The target is a DUF2384 domain-containing protein from the Alteromonas/Salinimonas group.

Target sequence: MQAVTELASSNAASKSLHVAVNILTKWKATTEQMATILGVSTASINRAKRKGTVSLSRDQLDRVSYILNMHAALRTVFDNPENVYGFVRKRNHNPFFNGATPFDLMVQGSMATLYEVFKRVDGLRGAQW

Starting minibinder sequence: NEDEFDERFLKAFMIGIVEMFQEAKDEEEALDIADDFSSELIKKVLERYEKKLSKKIYEAVKKRVYN

This is the structural model for those sequences.
Amino acid sequence: MQAVTELASSNAASKSLHVAVNILTKWKATTEQMATILGVSTASINRAKRKGTVSLSRDQLDRVSYILNMHAALRTVFDNPENVYGFVRKRNHNPFFNGATPFDLMVQGSMATLYEVFKRVDGLRGAQW
Amino acid sequence: NEDEFDERFLKAFMIGIVEMFQEAKDEEEALDIADDFSSELIKKVLERYEKKLSKKIYEAVKKRVYN
Repeated sequence: MQAVTELASSNAASKSLHVAVNILTKWKATTEQMATILGVSTASINRAKRKGTVSLSRDQLDRVSYILNMHAALRTVFDNPENVYGFVRKRNHNPFFNGATPFDLMVQGSMATLYEVFKRVDGLRGAQW
Repeated sequence: NEDEFDERFLKAFMIGIVEMFQEAKDEEEALDIADDFSSELIKKVLERYEKKLSKKIYEAVKKRVYN
């Protein structure tokens, strides 16, 4: 109960953004690319890096959730950090990616595109039920 | 609303914290990380993800949050 209450009541949005920024750093995103992916300002990214308080809209929290869940899916599927953090940077032959990398699509900034990338990465978990 | 903190989000959030512990260069950095979150959340991380943490980091963080 307390952990759930902590997430709901004590800067959970700011803490989750900080965790998401850490993941995006491992994916080699620039500050501007992080801002574009998450739909926030670069100032908000910099505040998250310094563990500062950030207010996020529901849509921005959903984007954070997609990043957290993509990372979790990759960690479930791969044991090797190089694969966990390399997957989004490799060209993908799935028709949706059409030879682009998942990261290329993520940096377009569209919520719809980010969601579709998330869905396909998350689907990797289903193969290991 | 409680939907924003469903079990799936919580699990993904905790796995992200595990990554931060795995990046920590020493016990001091790991304790700084642990201090940024509630003791209850860190206890859950330790319970579920002990095998993902070095023994040194695990023991230091455990001592901090159970004391």

All structures and binding outcomes below are computed predictions, and none has been measured.

The first mutant combines I15Q and E19Y in the binder's first helix, and is predicted to bind less well than the starting design, which remains the incumbent. Ile15 rests against the target's Ala72, while Glu19 forms salt bridges with target Lys26 and Arg75 and a hydrogen bond with Tyr85. The mutant cannot be placed reliably. Losing either the hydrophobic contact or the negative charge could be responsible.

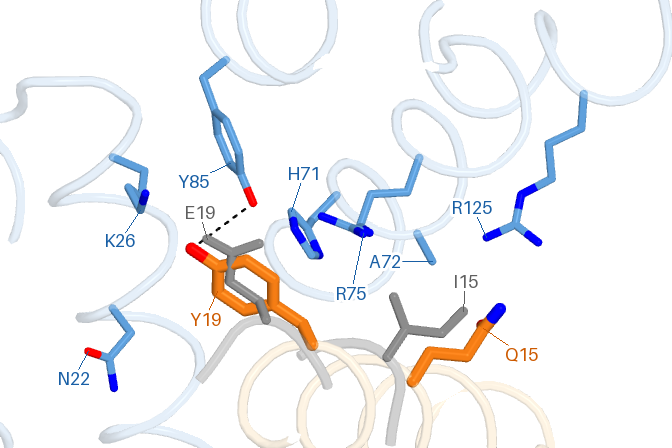
E19Y and I15Q near target Lys26, Ala72, Arg75 and Tyr85, with old side chains gray, new ones orange and target residues blue. The close-ups each come from a single predicted structure, whose polar contacts are dashed; some don't hold up in repeat predictions, and the text doesn't count them.

Following F13L and K52Q, the modelled complex is more stable, and this mutant becomes the incumbent. In the first helix, Phe13 touches target Leu7, Lys15, Ser16 and Val19, whereas the smaller Leu13 settles against Val19 and Leu68. In the third helix, Lys52 has no lasting partner, but Gln52 hydrogen-bonds to target Arg75. The binder's Phe9 also reaches target Leu61. Better hydrophobic fit and a neutral partner for the arginine may both contribute.

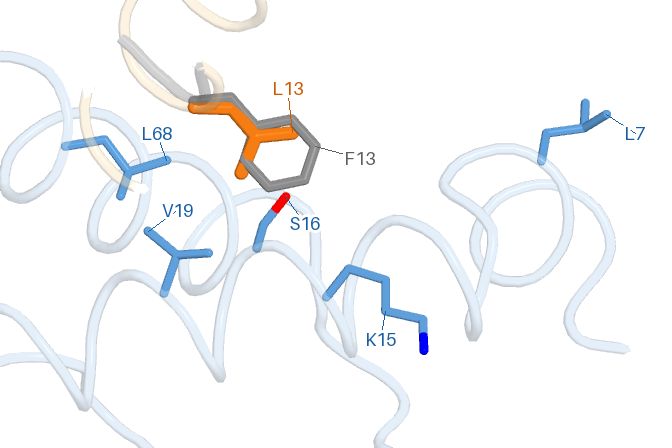
F13L among target Leu7, Lys15, Ser16, Val19 and Leu68.

For the A12D mutant, the predicted strength of binding shrinks sharply, so the incumbent stays. The binder's Ala12, in the first helix, fits against target Leu68 and Asn69, and with aspartate there no convincing complex emerges. The site probably cannot accommodate a larger, charged group that must shed its water.

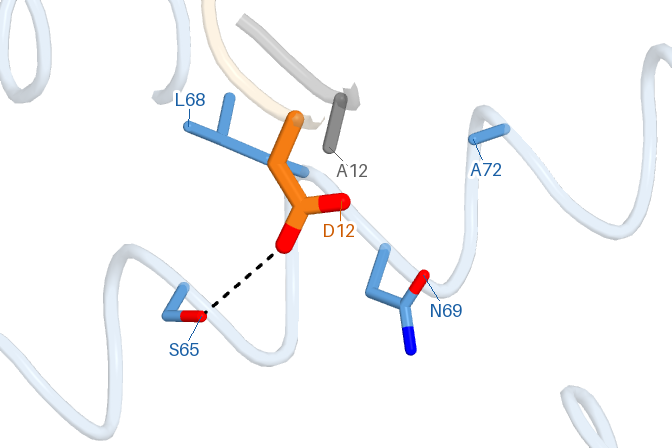
A12D beside target Leu68 and Asn69.

In silico, F9L with F37Y should lower affinity greatly, and both swaps are dropped. The binder's Phe9 spreads from the first helix across target Ser16, Leu61, Ser65 and Leu68, while Phe37, in a loop, covers target Lys15 and Val19. The mutant's position is uncertain. Leucine offers less surface and tyrosine adds a polar hydroxyl, but their effects cannot be separated.

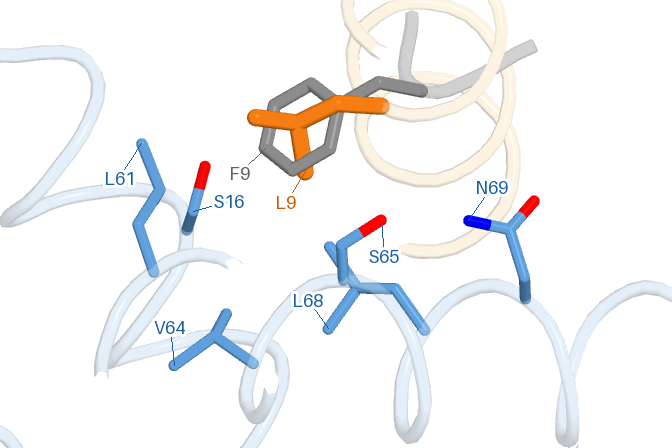
F9L near target Ser16, Leu61, Ser65 and Leu68.

In terms of predicted binding, F5L with M20Q makes the binder far inferior to the incumbent. Loop residue Phe5 lies against target Ser65, which Leu5 only grazes. At position 20 in the first helix, methionine and glutamine alike brush target His18, Val19 and Asn22. The binder's Glu19 even gains a hydrogen bond to target His71, so these modest changes leave the size of the loss unexplained.

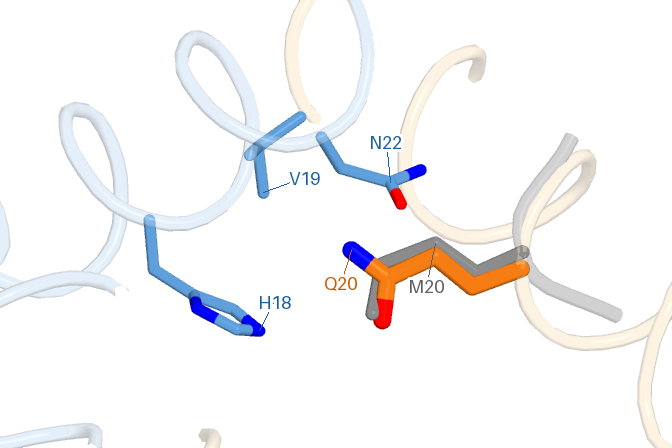
M20Q near target His18, Val19 and Asn22.

Following R8F, the complex is expected to be much less stable, and the swap is discarded. Arg8, in the binder's first helix, forms a salt bridge with target Asp122, although it also lies near the like-charged Arg125. Phenylalanine yields no dependable binding arrangement, suggesting that the salt bridge is worth more than any relief from repulsion.

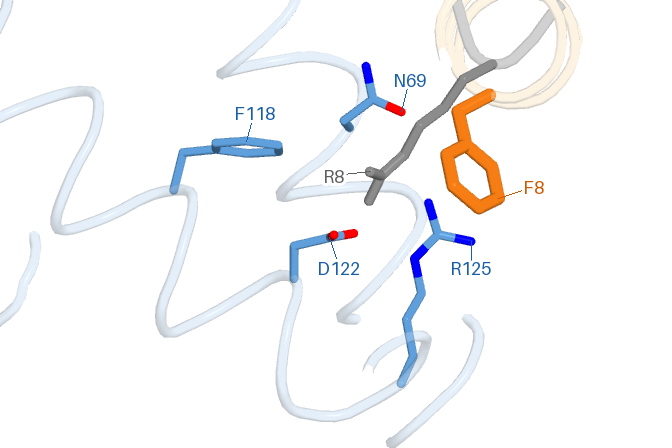
R8F near target Asn69, Phe118, Asp122 and Arg125.

For the E4F mutant, the computed strength of binding grows, making it the new incumbent. Glu4, in the binder's opening loop, has no persistent contact, whereas Phe4 lies across target Leu61, Asp62 and Ser65. Binder Phe5 gives up target Ser65, and binder Phe9 gives up Leu61. The new ring apparently covers this helical surface well enough to repay both losses, and it also removes a negative charge near Asp62.

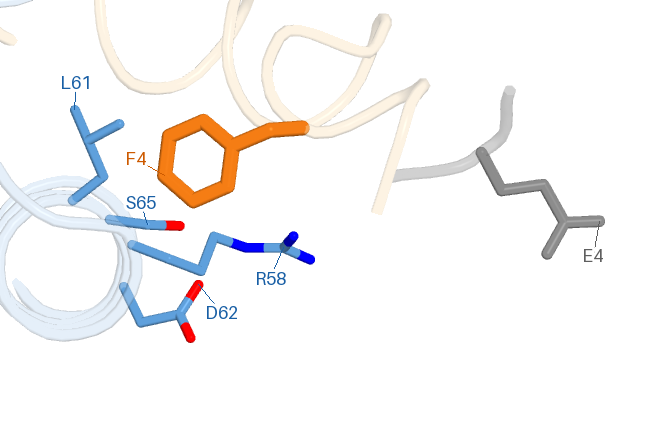
E4F beside target Arg58, Leu61, Asp62 and Ser65, with the old binder laid onto the new pose.

In silico, A12E with E23D should weaken binding severely, so neither swap is kept. The binder's Ala12 sits against target Leu68 and Asn69, and Glu23, farther along the same helix, pairs with target Lys26. No reliable complex is found. The resemblance to A12D casts suspicion on the acid at position 12, though this pair does not isolate it.

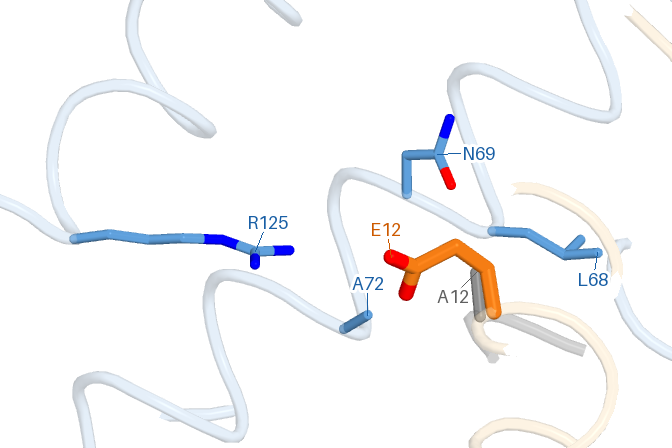
A12E near target Leu68, Asn69 and Ala72.

As modelled, N1S with F9E leaves the binder far inferior to the incumbent. The terminal Asn1 only skims target Arg58, with which Ser1 makes a backbone hydrogen bond. Glu9 hydrogen-bonds to target Ser65 but abandons the contacts Phe9 makes with Ser16 and Leu68, and binder Phe4 loses target Asp62. The new polar bonds seem poor compensation for the lost hydrophobic cover.

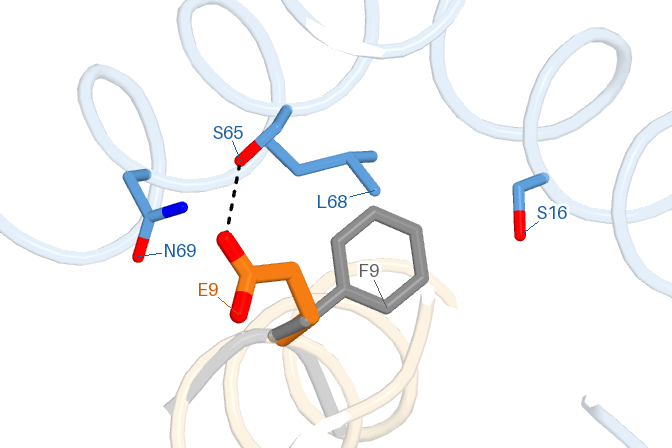
F9E beside target Ser16, Ser65 and Leu68.

Following F4L and L13Q, the predicted complex is much less stable, and the incumbent stands. Leu4 fails to hold the target's Leu61, Asp62 and Ser65 as Phe4 does. Gln13 touches target Ser16 in place of the nonpolar Leu7, Val19 and Leu68 that Leu13 reaches. Both swaps remove hydrophobic contact, and either could account for the decline.

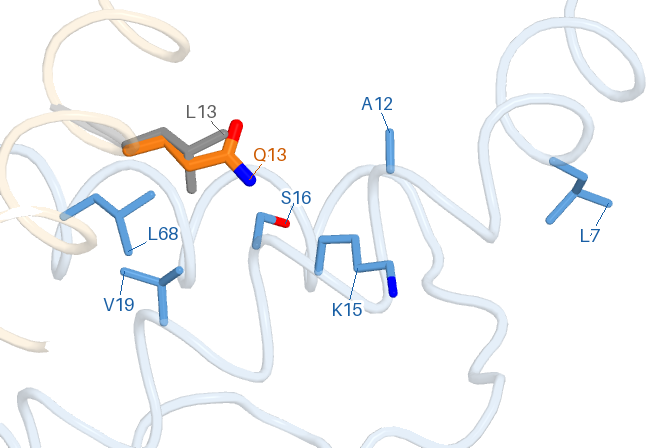
L13Q among target Leu7, Ser16, Val19 and Leu68.

For E23D alone, the predicted strength of binding persists at about the same level, and the incumbent is retained. Like glutamate, the shorter aspartate lies against target Lys26 and forms a salt bridge with it. Charge appears to matter more than reach here, which further implicates A12E in the earlier pair.

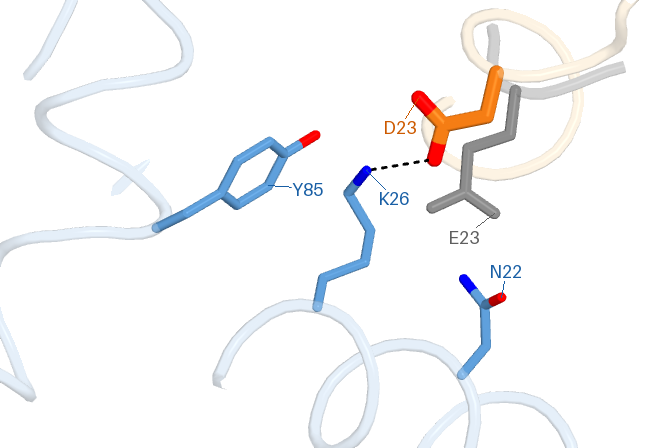
E23D near target Asn22, Lys26 and Tyr85.

In silico, F5Y with V18A should reduce affinity steeply, and the mutant is set aside. Binder Phe5 lightly touches target Val4, Ala13, Ser16 and Leu61, and Val18 in the first helix skims target Arg75. Neither replacement keeps a stable contact. Binder Phe9 gains target Leu7 and binder Glu19 gains His71, but Phe4 loses target Leu61 and Asp62, and Gln52 loses Arg75. Residues at the margin may therefore help position those that bind.

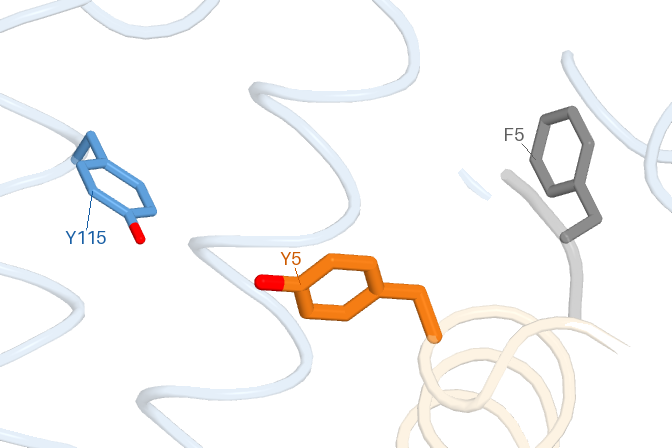
F5Y and target Tyr115, with the old binder laid onto the new pose.

In terms of binding the target, L10I with F37Q is predicted to be inferior to the incumbent. Leu10, in the first helix, meets target Leu7, a contact that the differently branched isoleucine cannot sustain. Gln37 retains target Lys15 but loses Val19, and binder Met20 slips off target His18. Thinner coverage of the target's nonpolar side chains is a plausible cause.

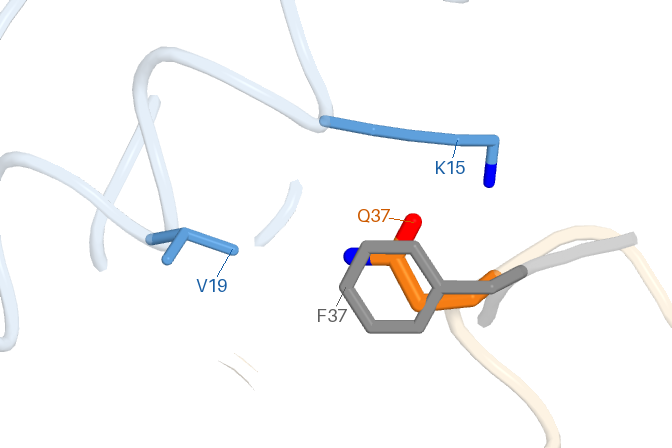
F37Q beside target Lys15 and Val19.

Following L10F and E23L, the computed complex is far less stable, so both swaps are rejected. Phe10 keeps target Leu7 and adds Val4. Leu23 still touches target Lys26 but cannot form a salt bridge, and binder Glu19 loses its own bridges to Lys26 and Arg75 while gaining a hydrogen bond to His71. Disruption of this charged network is the likelier explanation, although Phe10 is not tested alone.

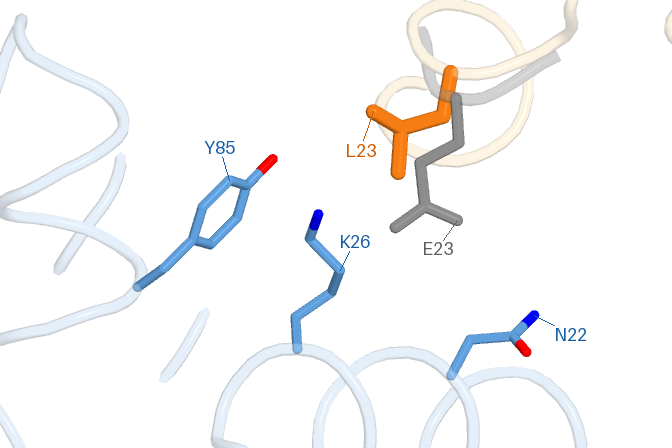
E23L near target Asn22, Lys26 and Tyr85.

For the mutant carrying I15N and D36Q, the expected strength of binding falls sharply, leaving the incumbent in place. Binder Ile15 contacts target Ala72 and Arg75, and Asp36 in the second helix leans on Lys51 in a target loop. The mutant has no trustworthy docked structure. As with I15Q, a polar amide at position 15 accompanies the loss, but again a second swap clouds the cause.

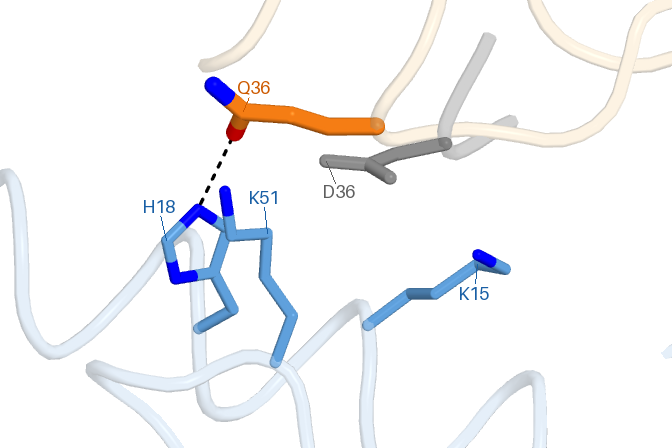
D36Q near target Lys15, His18 and Lys51.

In silico, E40R with Q52E, both in the third helix, should lower affinity, and the pair is not adopted. Glu40 grazes target Glu6, yet Arg40 finds no lasting partner despite its complementary charge. Glu52 turns the hydrogen bond with target Arg75 into a salt bridge. These contacts do not explain the decline.

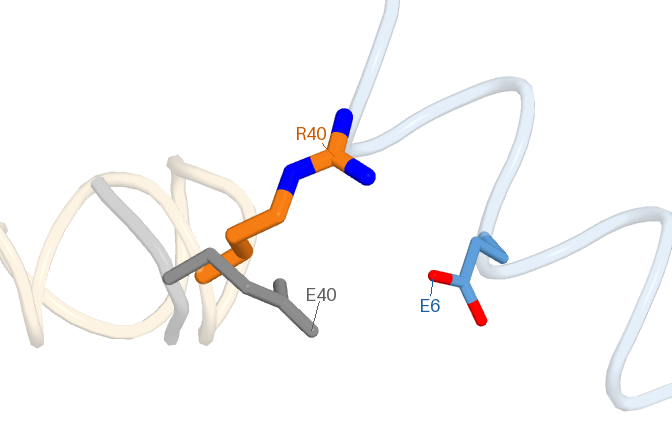
E40R near target Glu6.

As modelled, E19D with D36T makes the binder superior to the incumbent, which it replaces. Asp19 preserves the salt bridges to target Lys26 and Arg75 and the hydrogen bond to Tyr85, and now nestles against Lys26 and His71. Thr36 adds a hydrogen bond to target Lys51. Binder Leu13 gains target Ser16, while Ile15 loses Arg75. The shorter acid may fit more snugly, but the threonine could equally be responsible.

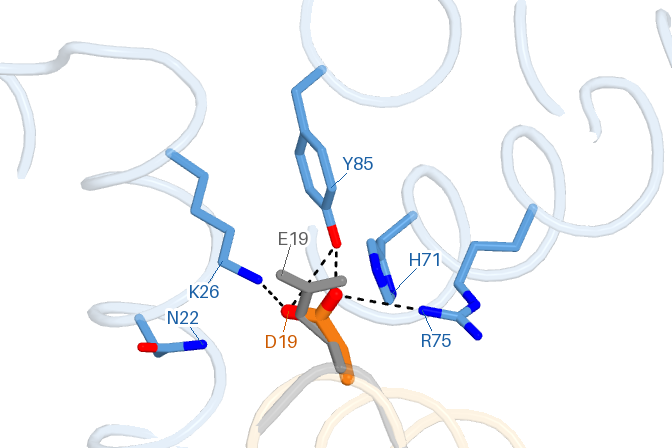
E19D among target Lys26, His71, Arg75 and Tyr85.

Following A12S and Q52E, the predicted complex is about equally stable, so the incumbent is unchanged. Ser12 keeps alanine's contacts with target Leu68 and Asn69, Glu52 again pairs with target Arg75, and binder Thr36 gains a backbone hydrogen bond to target Lys15. Unless the swaps offset each other, position 12 tolerates a small, neutral polar group, and charge at position 52 adds little.

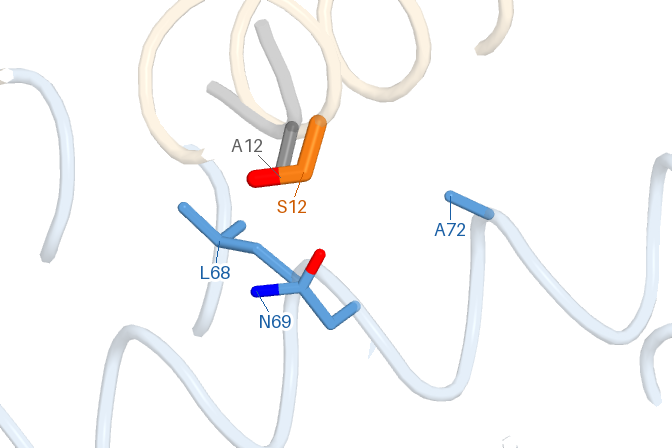
A12S beside target Leu68, Asn69 and Ala72.

For the mutant with E23D and L41F, the computed strength of binding grows, and both swaps are kept. Asp23 retains the salt bridge to target Lys26 with less side-chain packing. In the third helix, Leu41 hardly reaches target Leu7, whereas Phe41 covers both Ala3 and Leu7. Binder Phe5, Ile15 and Thr36 also gain contacts with target Ala12, Arg75 and Lys15, respectively. Since E23D alone made little difference in an earlier incumbent, the larger ring probably supplies the gain.

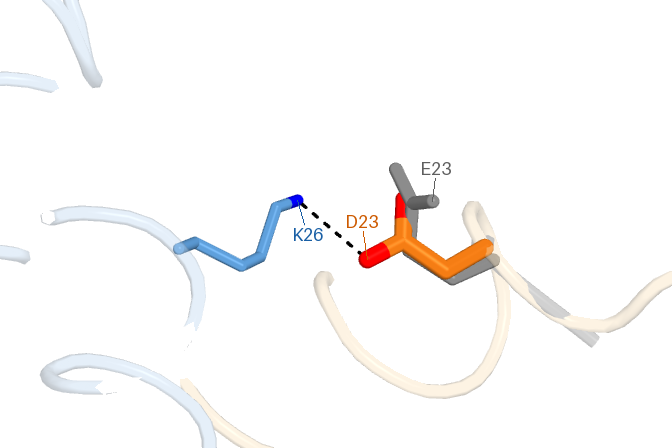
E23D beside target Lys26.

This last mutant is the best design overall, with a confidently modelled interface and far better predicted binding than the start. It carries E4F, F13L, E19D, E23D, D36T, L41F and K52Q.

Final sequence: NEDFFDERFLKALMIGIVDMFQDAKDEEEALDIADTFSSEFIKKVLERYEKQLSKKIYEAVKKRVYN

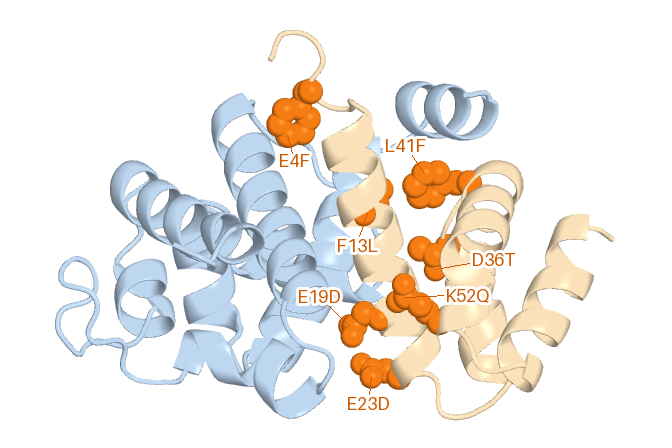
The final complex, with the target pale blue, the binder pale orange and side chains that differ from the start as orange spheres.

The predictions favor a binder that covers the target's helices with hydrophobic side chains: Phe4 over Leu61 and Ser65, Phe9 and Leu13 around Leu68, Ile15 against Ala72, Phe37 over Val19, and Phe41 over Ala3 and Leu7. Binder position 12 suits a small, uncharged residue. Around this core, the models favor Arg8 opposite target Asp122, acids at positions 19 and 23 facing the target's Lys26 and Arg75, and hydrogen-bonding residues at 36 and 52 for target Lys51 and Arg75.

They disfavor an acid at binder position 12, removal of the salt bridges, polar replacements in the hydrophobic core, and smaller side chains at positions 4 and 9. Changes to the lightly engaged Phe5 also call for caution. Many of these preferences rest on paired swaps, and the clearest single-swap evidence supports Phe4, Arg8 and keeping aspartate out of position 12.